The binder covered a mostly helical face of an antibiotic biosynthesis monooxygenase from Opitutae, together with neighbouring loops and strands. This surface mixed hydrophobic side chains with acidic and basic ones.

Target sequence: MSHIVILEGSVPTDKLEACVELFAKNRLADTKTYDGCQSCLGAVNKSESVITLWTQWESAEHFDRYMEWRTERGDFAEVLSYFIGEPRITRSKLFFS

The binder was a 122-residue nanobody, numbered sequentially rather than by an antibody scheme.

Starting sequence: QVQLQESGGGLVQAGGSLRLSCAVSGSLSSFSLVGWYRQAPGKQREFVASITKRGTTVYRDSVKGRFTISRDNAKNTVYLQMNSLKPEDTAVYYCNAVRLGYGEDPAPKFYWGQGTQVTVSS

Co-folded model of the target and the binder:
Amino acid sequence: MSHIVILEGSVPTDKLEACVELFAKNRLADTKTYDGCQSCLGAVNKSESVITLWTQWESAEHFDRYMEWRTERGDFAEVLSYFIGEPRITRSKLFFS
Amino acid sequence: QVQLQESGGGLVQAGGSLRLSCAVSGSLSSFSLVGWYRQAPGKQREFVASITKRGTTVYRDSVKGRFTISRDNAKNTVYLQMNSLKPEDTAVYYCNAVRLGYGEDPAPKFYWGQGTQVTVSS
């Protein structure tokens, strides 16, 4: 069953470009090729200074392994350091595509 | 119930040192990421430092080389050693802990302490 993880967070305007570059060049490139990743999209709303990531996984367990790997590398902490407050992170089962 | 209790804040002269402690109820090892944020008056809360379950550390650039985060799982405590303090380090410092979700659990949960004041005078 496909598993959808969406991250949405606000970034200070003076850090937005650097944050988009981090995701596009480092984070999403790695994510796209990680075992079980089926889709990986990043979007930016420049006027609101908000980044949204959409990822699709073969299963919740594939995402669990990916997230543990990402966190222990320090990558999740680095991403969190860009956000104002907590990002919103949700997990859902895909019901239509 | 997860509770985080900070201590060790205070007034210190520029160039001085302080060590913050965060006592975590339950098992510190159950959290994937623990760390410190700070908030100065009129500013947004900002990241300071974090440490993973296995010891990987991340620092805000402006504190790198001056601050050291560490954890003691046996004491369920996270520490922030702050050296070479500057007036711009003045803020309320908050302990933060993150528990990753698994399977059908919700996405990562964030837990916060009440904060401890650090004031650096010139």

Every structure and binding effect here was a computed estimate, and none was measured.

## Variant 1: positions 102 and 110

In the binder's CDR3 loop, Tyr102 to His and Phe110 to Leu replaced residues that lay against target Asp64 and target Leu80 and Glu86, respectively. Predicted binding went down, so the starting design remained the running best.

Leu110 kept both neighbours, but His102 only grazed target Asp64, and the binder's CDR2 loop lost several hydrogen bonds to target Glu72. The smaller side chains may have let the binder shift.

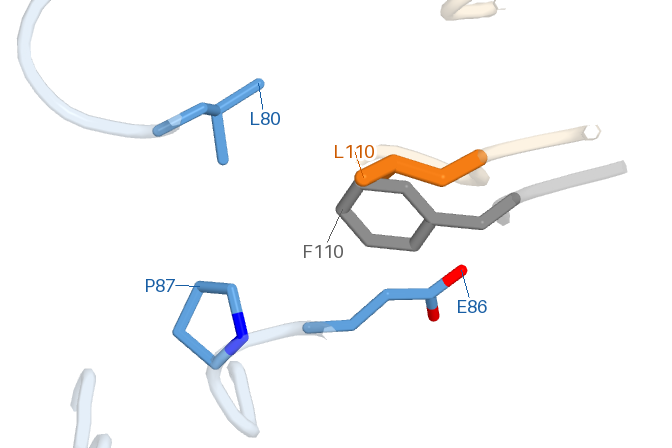
Phe110 to Leu beside target Leu80, Glu86 and Pro87, with the old side chain gray, the new one orange and target residues blue. These views use one predicted model apiece and draw its polar contacts as dashes; the description keeps to bonds found in a majority of the models.

## Variant 2: positions 32 and 103

The replacements were Ser32 to Trp in CDR1 and Gly103 to Ser in CDR3. The serine had brushed target Thr71 and Glu72, while the glycine had made backbone hydrogen bonds to target Asp64 and Arg91. In silico, this looked like a downgrade.

Trp32 made only faint contacts despite its bulk, and Ser103 lost both bonds. Glycine may have allowed a backbone shape or close approach that a side chain hindered.

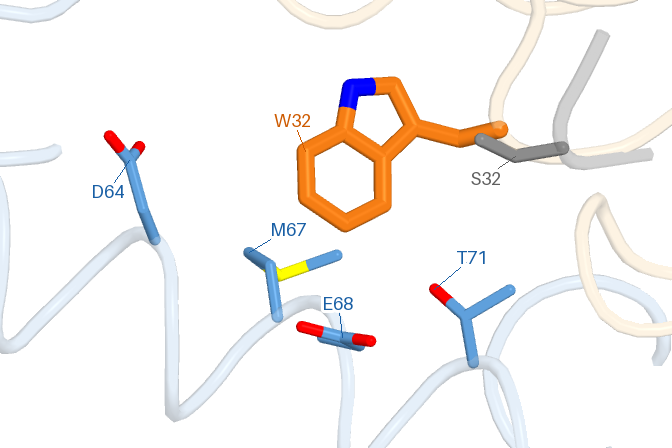
Ser32 to Trp, with target Asp64, Met67, Glu68 and Thr71.

## Variant 3: positions 52, 102 and 103

This variant combined Thr52 to Phe, Tyr102 to Phe and Gly103 to Tyr. Thr52, in CDR2, had hydrogen-bonded to target Glu72, and the other two had held target Asp64, with the glycine also reaching target Arg91. Predicted binding got far worse.

No reliable bound arrangement emerged. Rings in place of two small hydrogen-bonding residues could have crowded the interface.

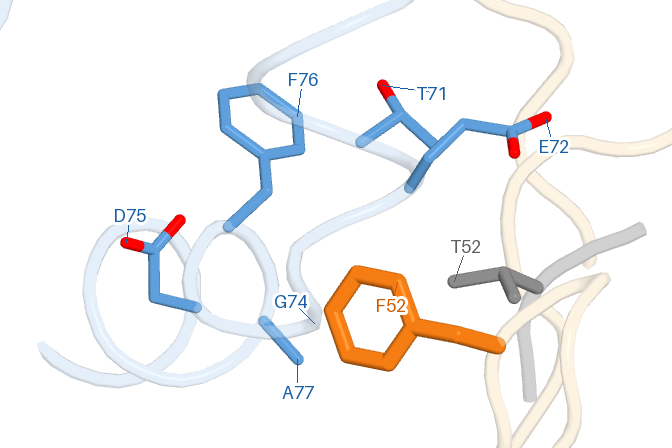
Thr52 to Phe, with target Thr71, Glu72, Gly74, Asp75, Phe76 and Ala77.

## Variant 4: positions 56 and 58

In CDR2, Thr56 to Leu replaced a hydrogen-bond partner of the target's Glu72 backbone, and Val58 to Asn replaced a contact with target Gly74 and Ala77. By prediction, the variant might well bind less tightly than the running best.

Leu56 rested on target Arg73, and Asn58 only skimmed the surface. Binder Arg54 gained a salt bridge to target Glu72, but this apparently did not offset the lost packing and the hydrogen bonds lost at binder positions 52, 53 and 56.

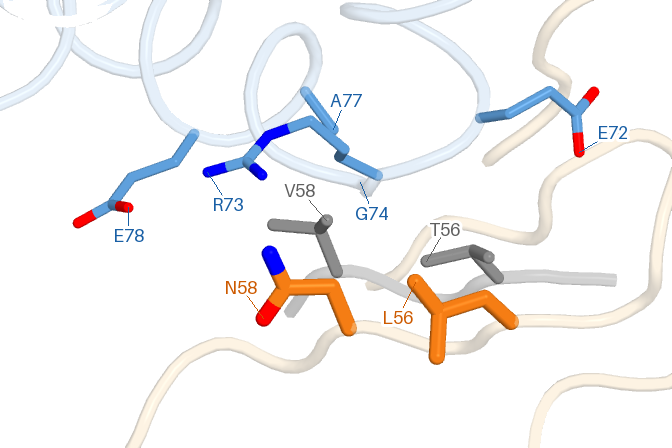
Thr56 to Leu and Val58 to Asn, with target Glu72, Arg73, Gly74, Ala77 and Glu78.

## Variant 5: positions 103 and 110

Gly103 to Arg came with Phe110 to Val, changing the glycine bonded to target Asp64 and Arg91 and the ring against target Leu80 and Glu86. Computed binding fell sharply.

The binder could not be placed with confidence. Arginine may have been too large for the glycine's site, and valine too short to stand in for the ring.

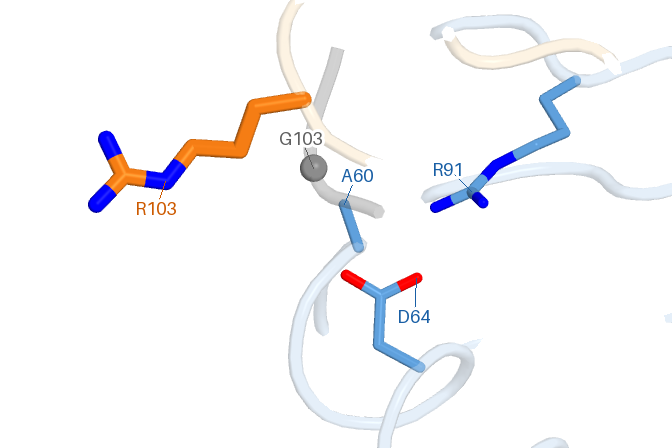
Gly103 to Arg, with target Ala60, Asp64 and Arg91.

## Variant 6: positions 56, 102 and 110

The replacements were Thr56 to Arg, Tyr102 to Leu and Phe110 to His. The old residues had touched the target at the Glu72 backbone, at Asp64, and at Leu80 and Glu86, respectively. Modelling suggested a weaker binder.

Arg56 hydrogen-bonded to the target's Arg73 backbone, and Leu102 still met target Asp64. His110 lost target Leu80, perhaps because a polar ring suited that hydrophobic neighbour poorly.

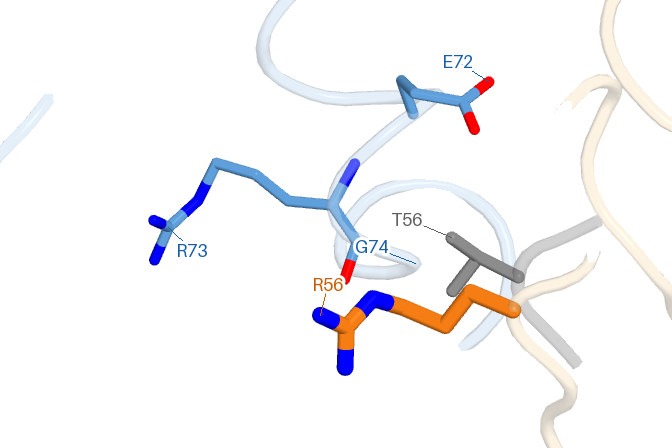
Thr56 to Arg, with target Glu72, Arg73 and Gly74.

## Variant 7: positions 32, 54 and 98

This variant carried Ser32 to Arg, Arg54 to Ile and Val98 to Pro. Ser32 had lightly touched target Thr71 and Glu72, Arg54 had held target Glu72 by packing and a backbone hydrogen bond, and Val98, in CDR3, had no stable partner. Predicted binding stayed about where it was, and the running best was unchanged.

Arg32 reached target Glu68, Ile54 kept the packing without the bond, and Pro98 grazed target Phe76 and Leu80. Small gains and losses may have cancelled.

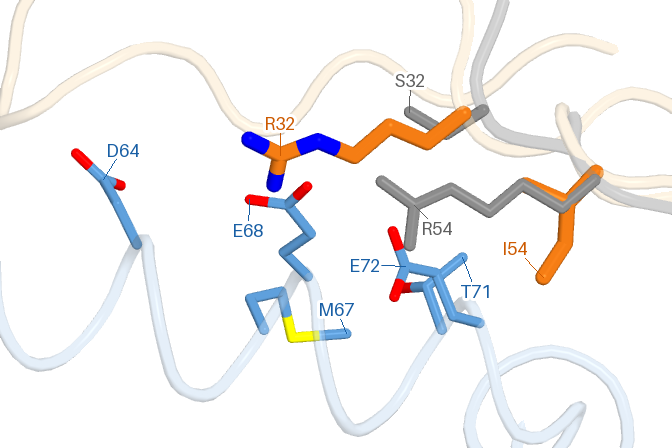
Ser32 to Arg and Arg54 to Ile, with target Asp64, Met67, Glu68, Thr71 and Glu72.

## Variant 8: positions 29 and 106

Ser29 to Leu changed a CDR1 residue with no lasting target contact, and Pro106 to Arg changed a CDR3 residue that had just brushed target Arg91. The prediction was that this variant might well bind more tightly, and it became the running best.

Leu29 also had no stable partner, but Arg106 formed a backbone hydrogen bond to target Arg91. Proline lacks a backbone NH and restricts a loop's shape, so removing it plausibly allowed the bond, although neither replacement was tried alone.

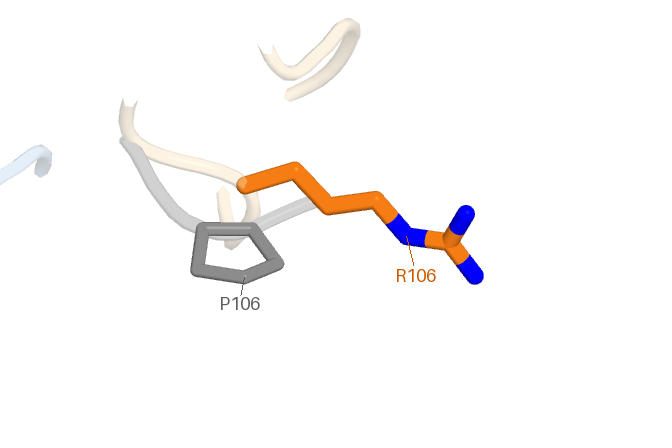
Pro106 to Arg, with no target residue close enough to be drawn.

## Variant 9: positions 33 and 110

Leu33 to Phe enlarged a CDR1 residue resting on target Ala77. Phe110 to Trp enlarged one that now touched target Leu80, Glu86, Pro87 and Ile89. Predicted binding dropped steeply.

Phe33 added target Thr71 and Phe76, but Trp110 lost target Pro87 and Ile89, and binder Arg106 lost its backbone bond. The extra bulk may have pushed CDR3 away from the target's strand.

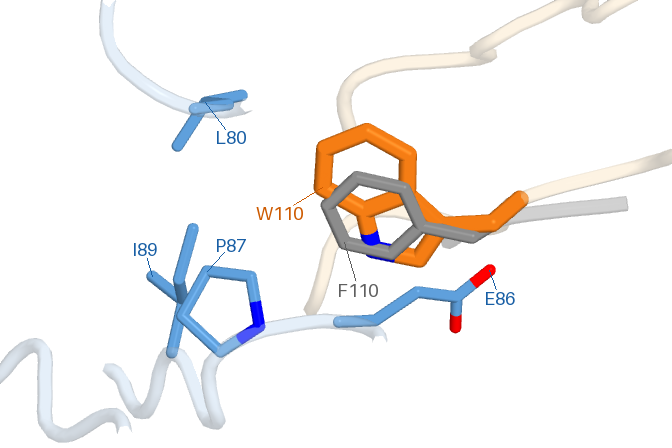
Phe110 to Trp, with target Leu80, Glu86, Pro87 and Ile89.

## Variant 10: positions 52, 103 and 104

The replacements were Thr52 to Trp, Gly103 to Trp and Glu104 to Tyr. Thr52 had lain against target Thr71 and bonded to target Glu72, and Gly103 had bonded to target Asp64 and Arg91. Glu104 had touched target His3 and formed a salt bridge with target Lys93. In silico, this was a major downgrade.

No dependable complex was obtained. Crowding by the large rings and removal of the charge pair were both plausible causes.

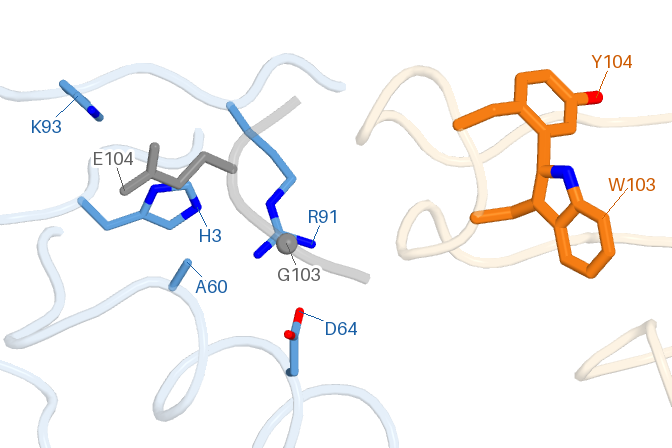
Glu104 to Tyr and Gly103 to Trp, laid onto the earlier design's pose, with target His3, Ala60, Asp64, Arg91 and Lys93.

## Variant 11: positions 32, 106 and 107

Ser32 to Pro, Arg106 to Tyr and Ala107 to Leu came together. The old residues had, respectively, grazed target Glu68 and Thr71, bonded through the backbone to target Arg91, and rested on target Ile89. Binding was predicted to get worse.

Pro32 remained peripheral, and Tyr106 kept the backbone bond, which evidently did not require arginine. Leu107 traded target Ile89 for Thr90 and Arg91, and binder Leu100 lost target Thr71, suggesting a slightly displaced CDR3.

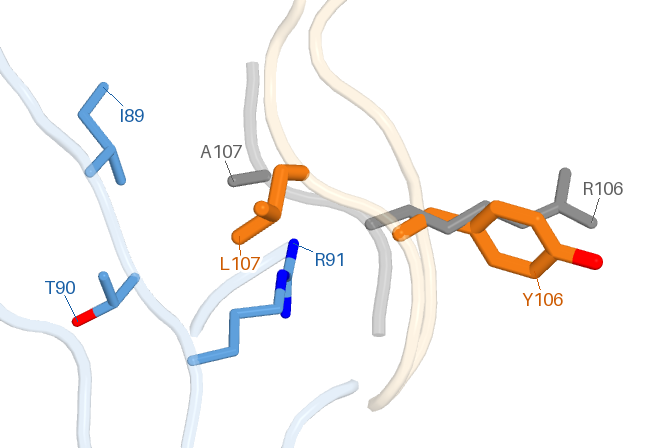
Ala107 to Leu and Arg106 to Tyr, with target Ile89, Thr90 and Arg91.

## Variant 12: positions 31 and 106

Phe31 to Met changed a CDR1 residue without a stable target contact, while Arg106 to Pro restored the original residue where the backbone had bonded to target Arg91. By prediction, the variant might well bind far less tightly than the running best.

Pro106 lost the bond, consistent with proline being unsuitable there. Met31 gained no partner, but losing the phenylalanine could also have unsettled the binder's own loops.

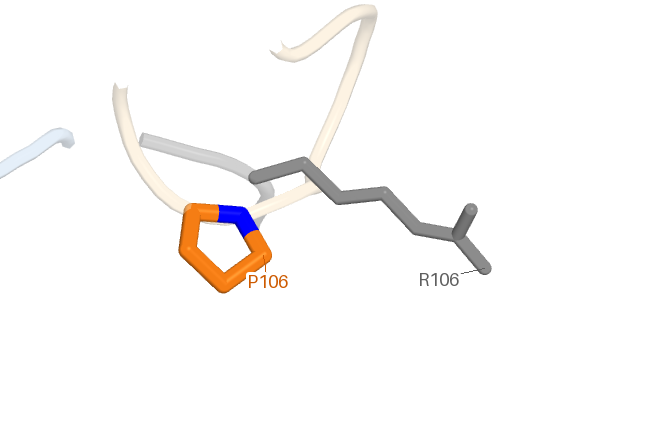
Arg106 to Pro, with no target residue near enough to be shown.

## Variant 13: positions 58, 102 and 108

The replacements were Val58 to Tyr, Tyr102 to His and Pro108 to Ile. On the target, Val58 had touched Gly74 and Ala77, Tyr102 had touched Asp64 and hydrogen-bonded to Glu68, and Pro108 had met Ile89. Predicted binding went up, and all three were carried into the new running best.

Tyr58 lay across target Ala77 and Glu78, Ile108 reached target Phe63 as well as Ile89, and binder Arg106 gained a salt bridge to target Asp64. His102 made little contact, and binder Gly101 and Gly103 each lost a backbone bond. The added packing and charge pair may have outweighed those losses.

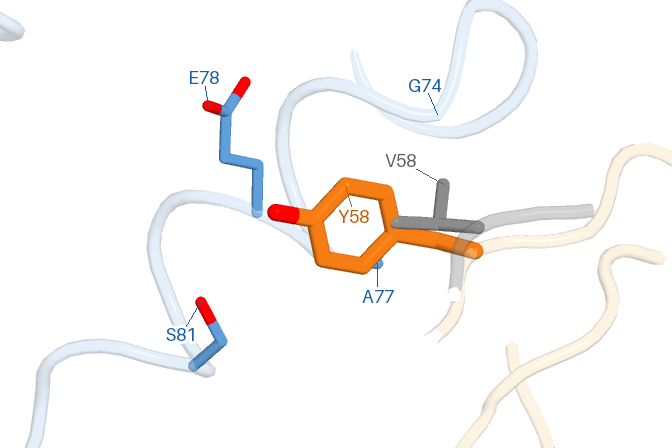
Val58 to Tyr, with target Gly74, Ala77, Glu78 and Ser81.

## Variant 14: positions 54, 100 and 108

This variant combined Arg54 to Gly, Leu100 to Thr and Ile108 to Met. The old side chains had rested on the target's Glu72, its Met67, and its Phe63 and Ile89, respectively. The computation pointed to a poorer binder.

Gly54 made a backbone bond to target Glu72, Thr100 kept target Met67, and Met108 exchanged target Phe63 for Met67 and Phe76. Binder Arg106 lost its salt bridge, and binder Phe110 lost target Ile89. The smaller or more flexible side chains may have fitted less snugly.

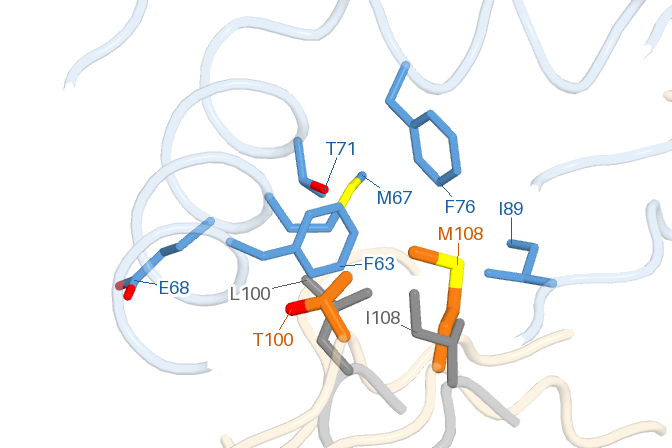
Ile108 to Met and Leu100 to Thr, with target Phe63, Met67, Glu68, Thr71, Phe76 and Ile89.

## Variant 15: positions 54, 100 and 110

Arg54 to Ser, Leu100 to Asn and Phe110 to Tyr changed residues lying against target Glu72, target Met67, and the target's Leu80, Glu86, Pro87 and Ile89, respectively. Modelled binding became much worse.

Ser54 and Asn100 gained hydrogen bonds to target Glu72 and Thr71, but Tyr110 kept only target Glu86. Its hydroxyl may have been hard to accommodate in that largely nonpolar site, and the new bonds apparently did not compensate.

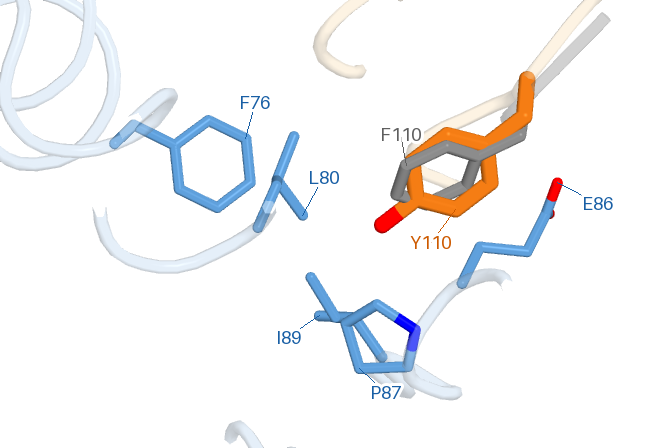
Phe110 to Tyr, with target Phe76, Leu80, Glu86, Pro87 and Ile89.

## Variant 16: positions 54 and 98

Arg54 to Lys changed a residue against target Glu72, and Val98 to Phe changed one that had only skimmed target Phe76. The variant was predicted to bind more tightly than the running best, and took its place.

Lys54 kept the same contact, while Phe98 settled against target Met67 and Phe76. Binder Ser32 gained a hydrogen bond to target Glu68, though binder Arg106 lost its salt bridge. Fuller hydrophobic packing was the likeliest explanation, but the ring's effect was not isolated.

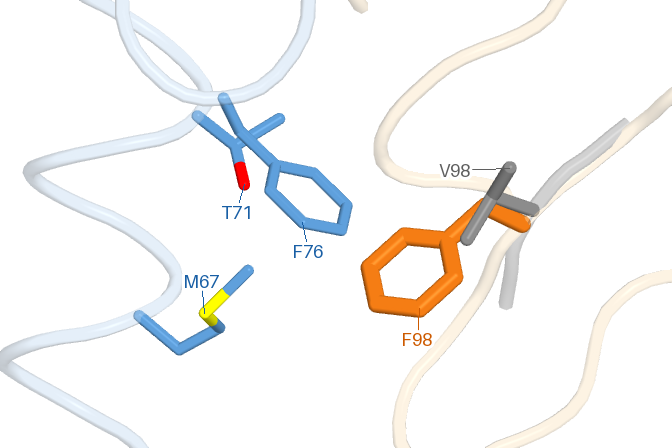
Val98 to Phe, with target Met67, Thr71 and Phe76.

## The final design

Variant 16 was the best overall, with a confidently modelled interface and far better predicted binding than the start. It carried Ser29 to Leu, Arg54 to Lys, Val58 to Tyr, Val98 to Phe, Tyr102 to His, Pro106 to Arg and Pro108 to Ile.

Final sequence: QVQLQESGGGLVQAGGSLRLSCAVSGSLLSFSLVGWYRQAPGKQREFVASITKKGTTYYRDSVKGRFTISRDNAKNTVYLQMNSLKPEDTAVYYCNAFRLGHGEDRAIKFYWGQGTQVTVSS

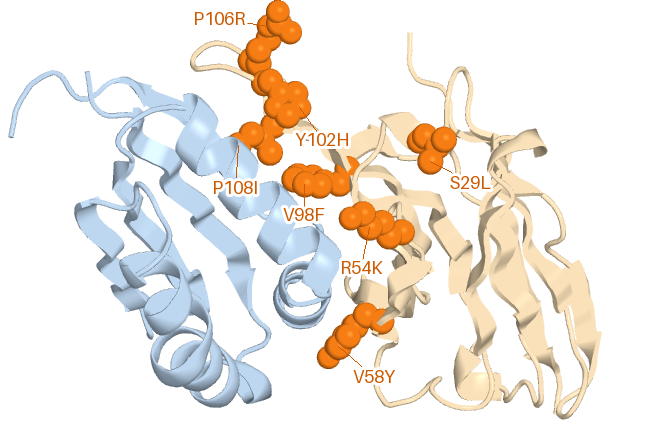
The whole final complex, with the target pale blue, the binder pale orange and side chains that differ from the start as orange spheres.

## What this target wanted from a binder

The predictions favored hydrophobic CDR3 side chains over the target's Phe63, Met67, Phe76, Leu80, Pro87 and Ile89, supplied by binder Phe98, Leu100, Ile108 and Phe110. Every variant that replaced Phe110, whether with something smaller, larger or more polar, had weaker predicted binding.

Around that core, they favored binder Thr52 and Thr56 hydrogen-bonding to target Glu72, a long basic side chain at 54 beside them, and Tyr58 over target Ala77 and Glu78. At the strand, they favored backbone bonds from binder Gly101 and a non-proline residue at 106 to target Arg91, with acidic binder Glu104 facing target Lys93. The binder's framework, including Phe47 and Trp112, covered the target from Leu80 to Glu86.

The predictions argued against any side chain at binder position 103, bulky rings at 52, proline at 106 and small polar residues at 100. Because replacements always came in groups, these preferences remained inferences from combinations.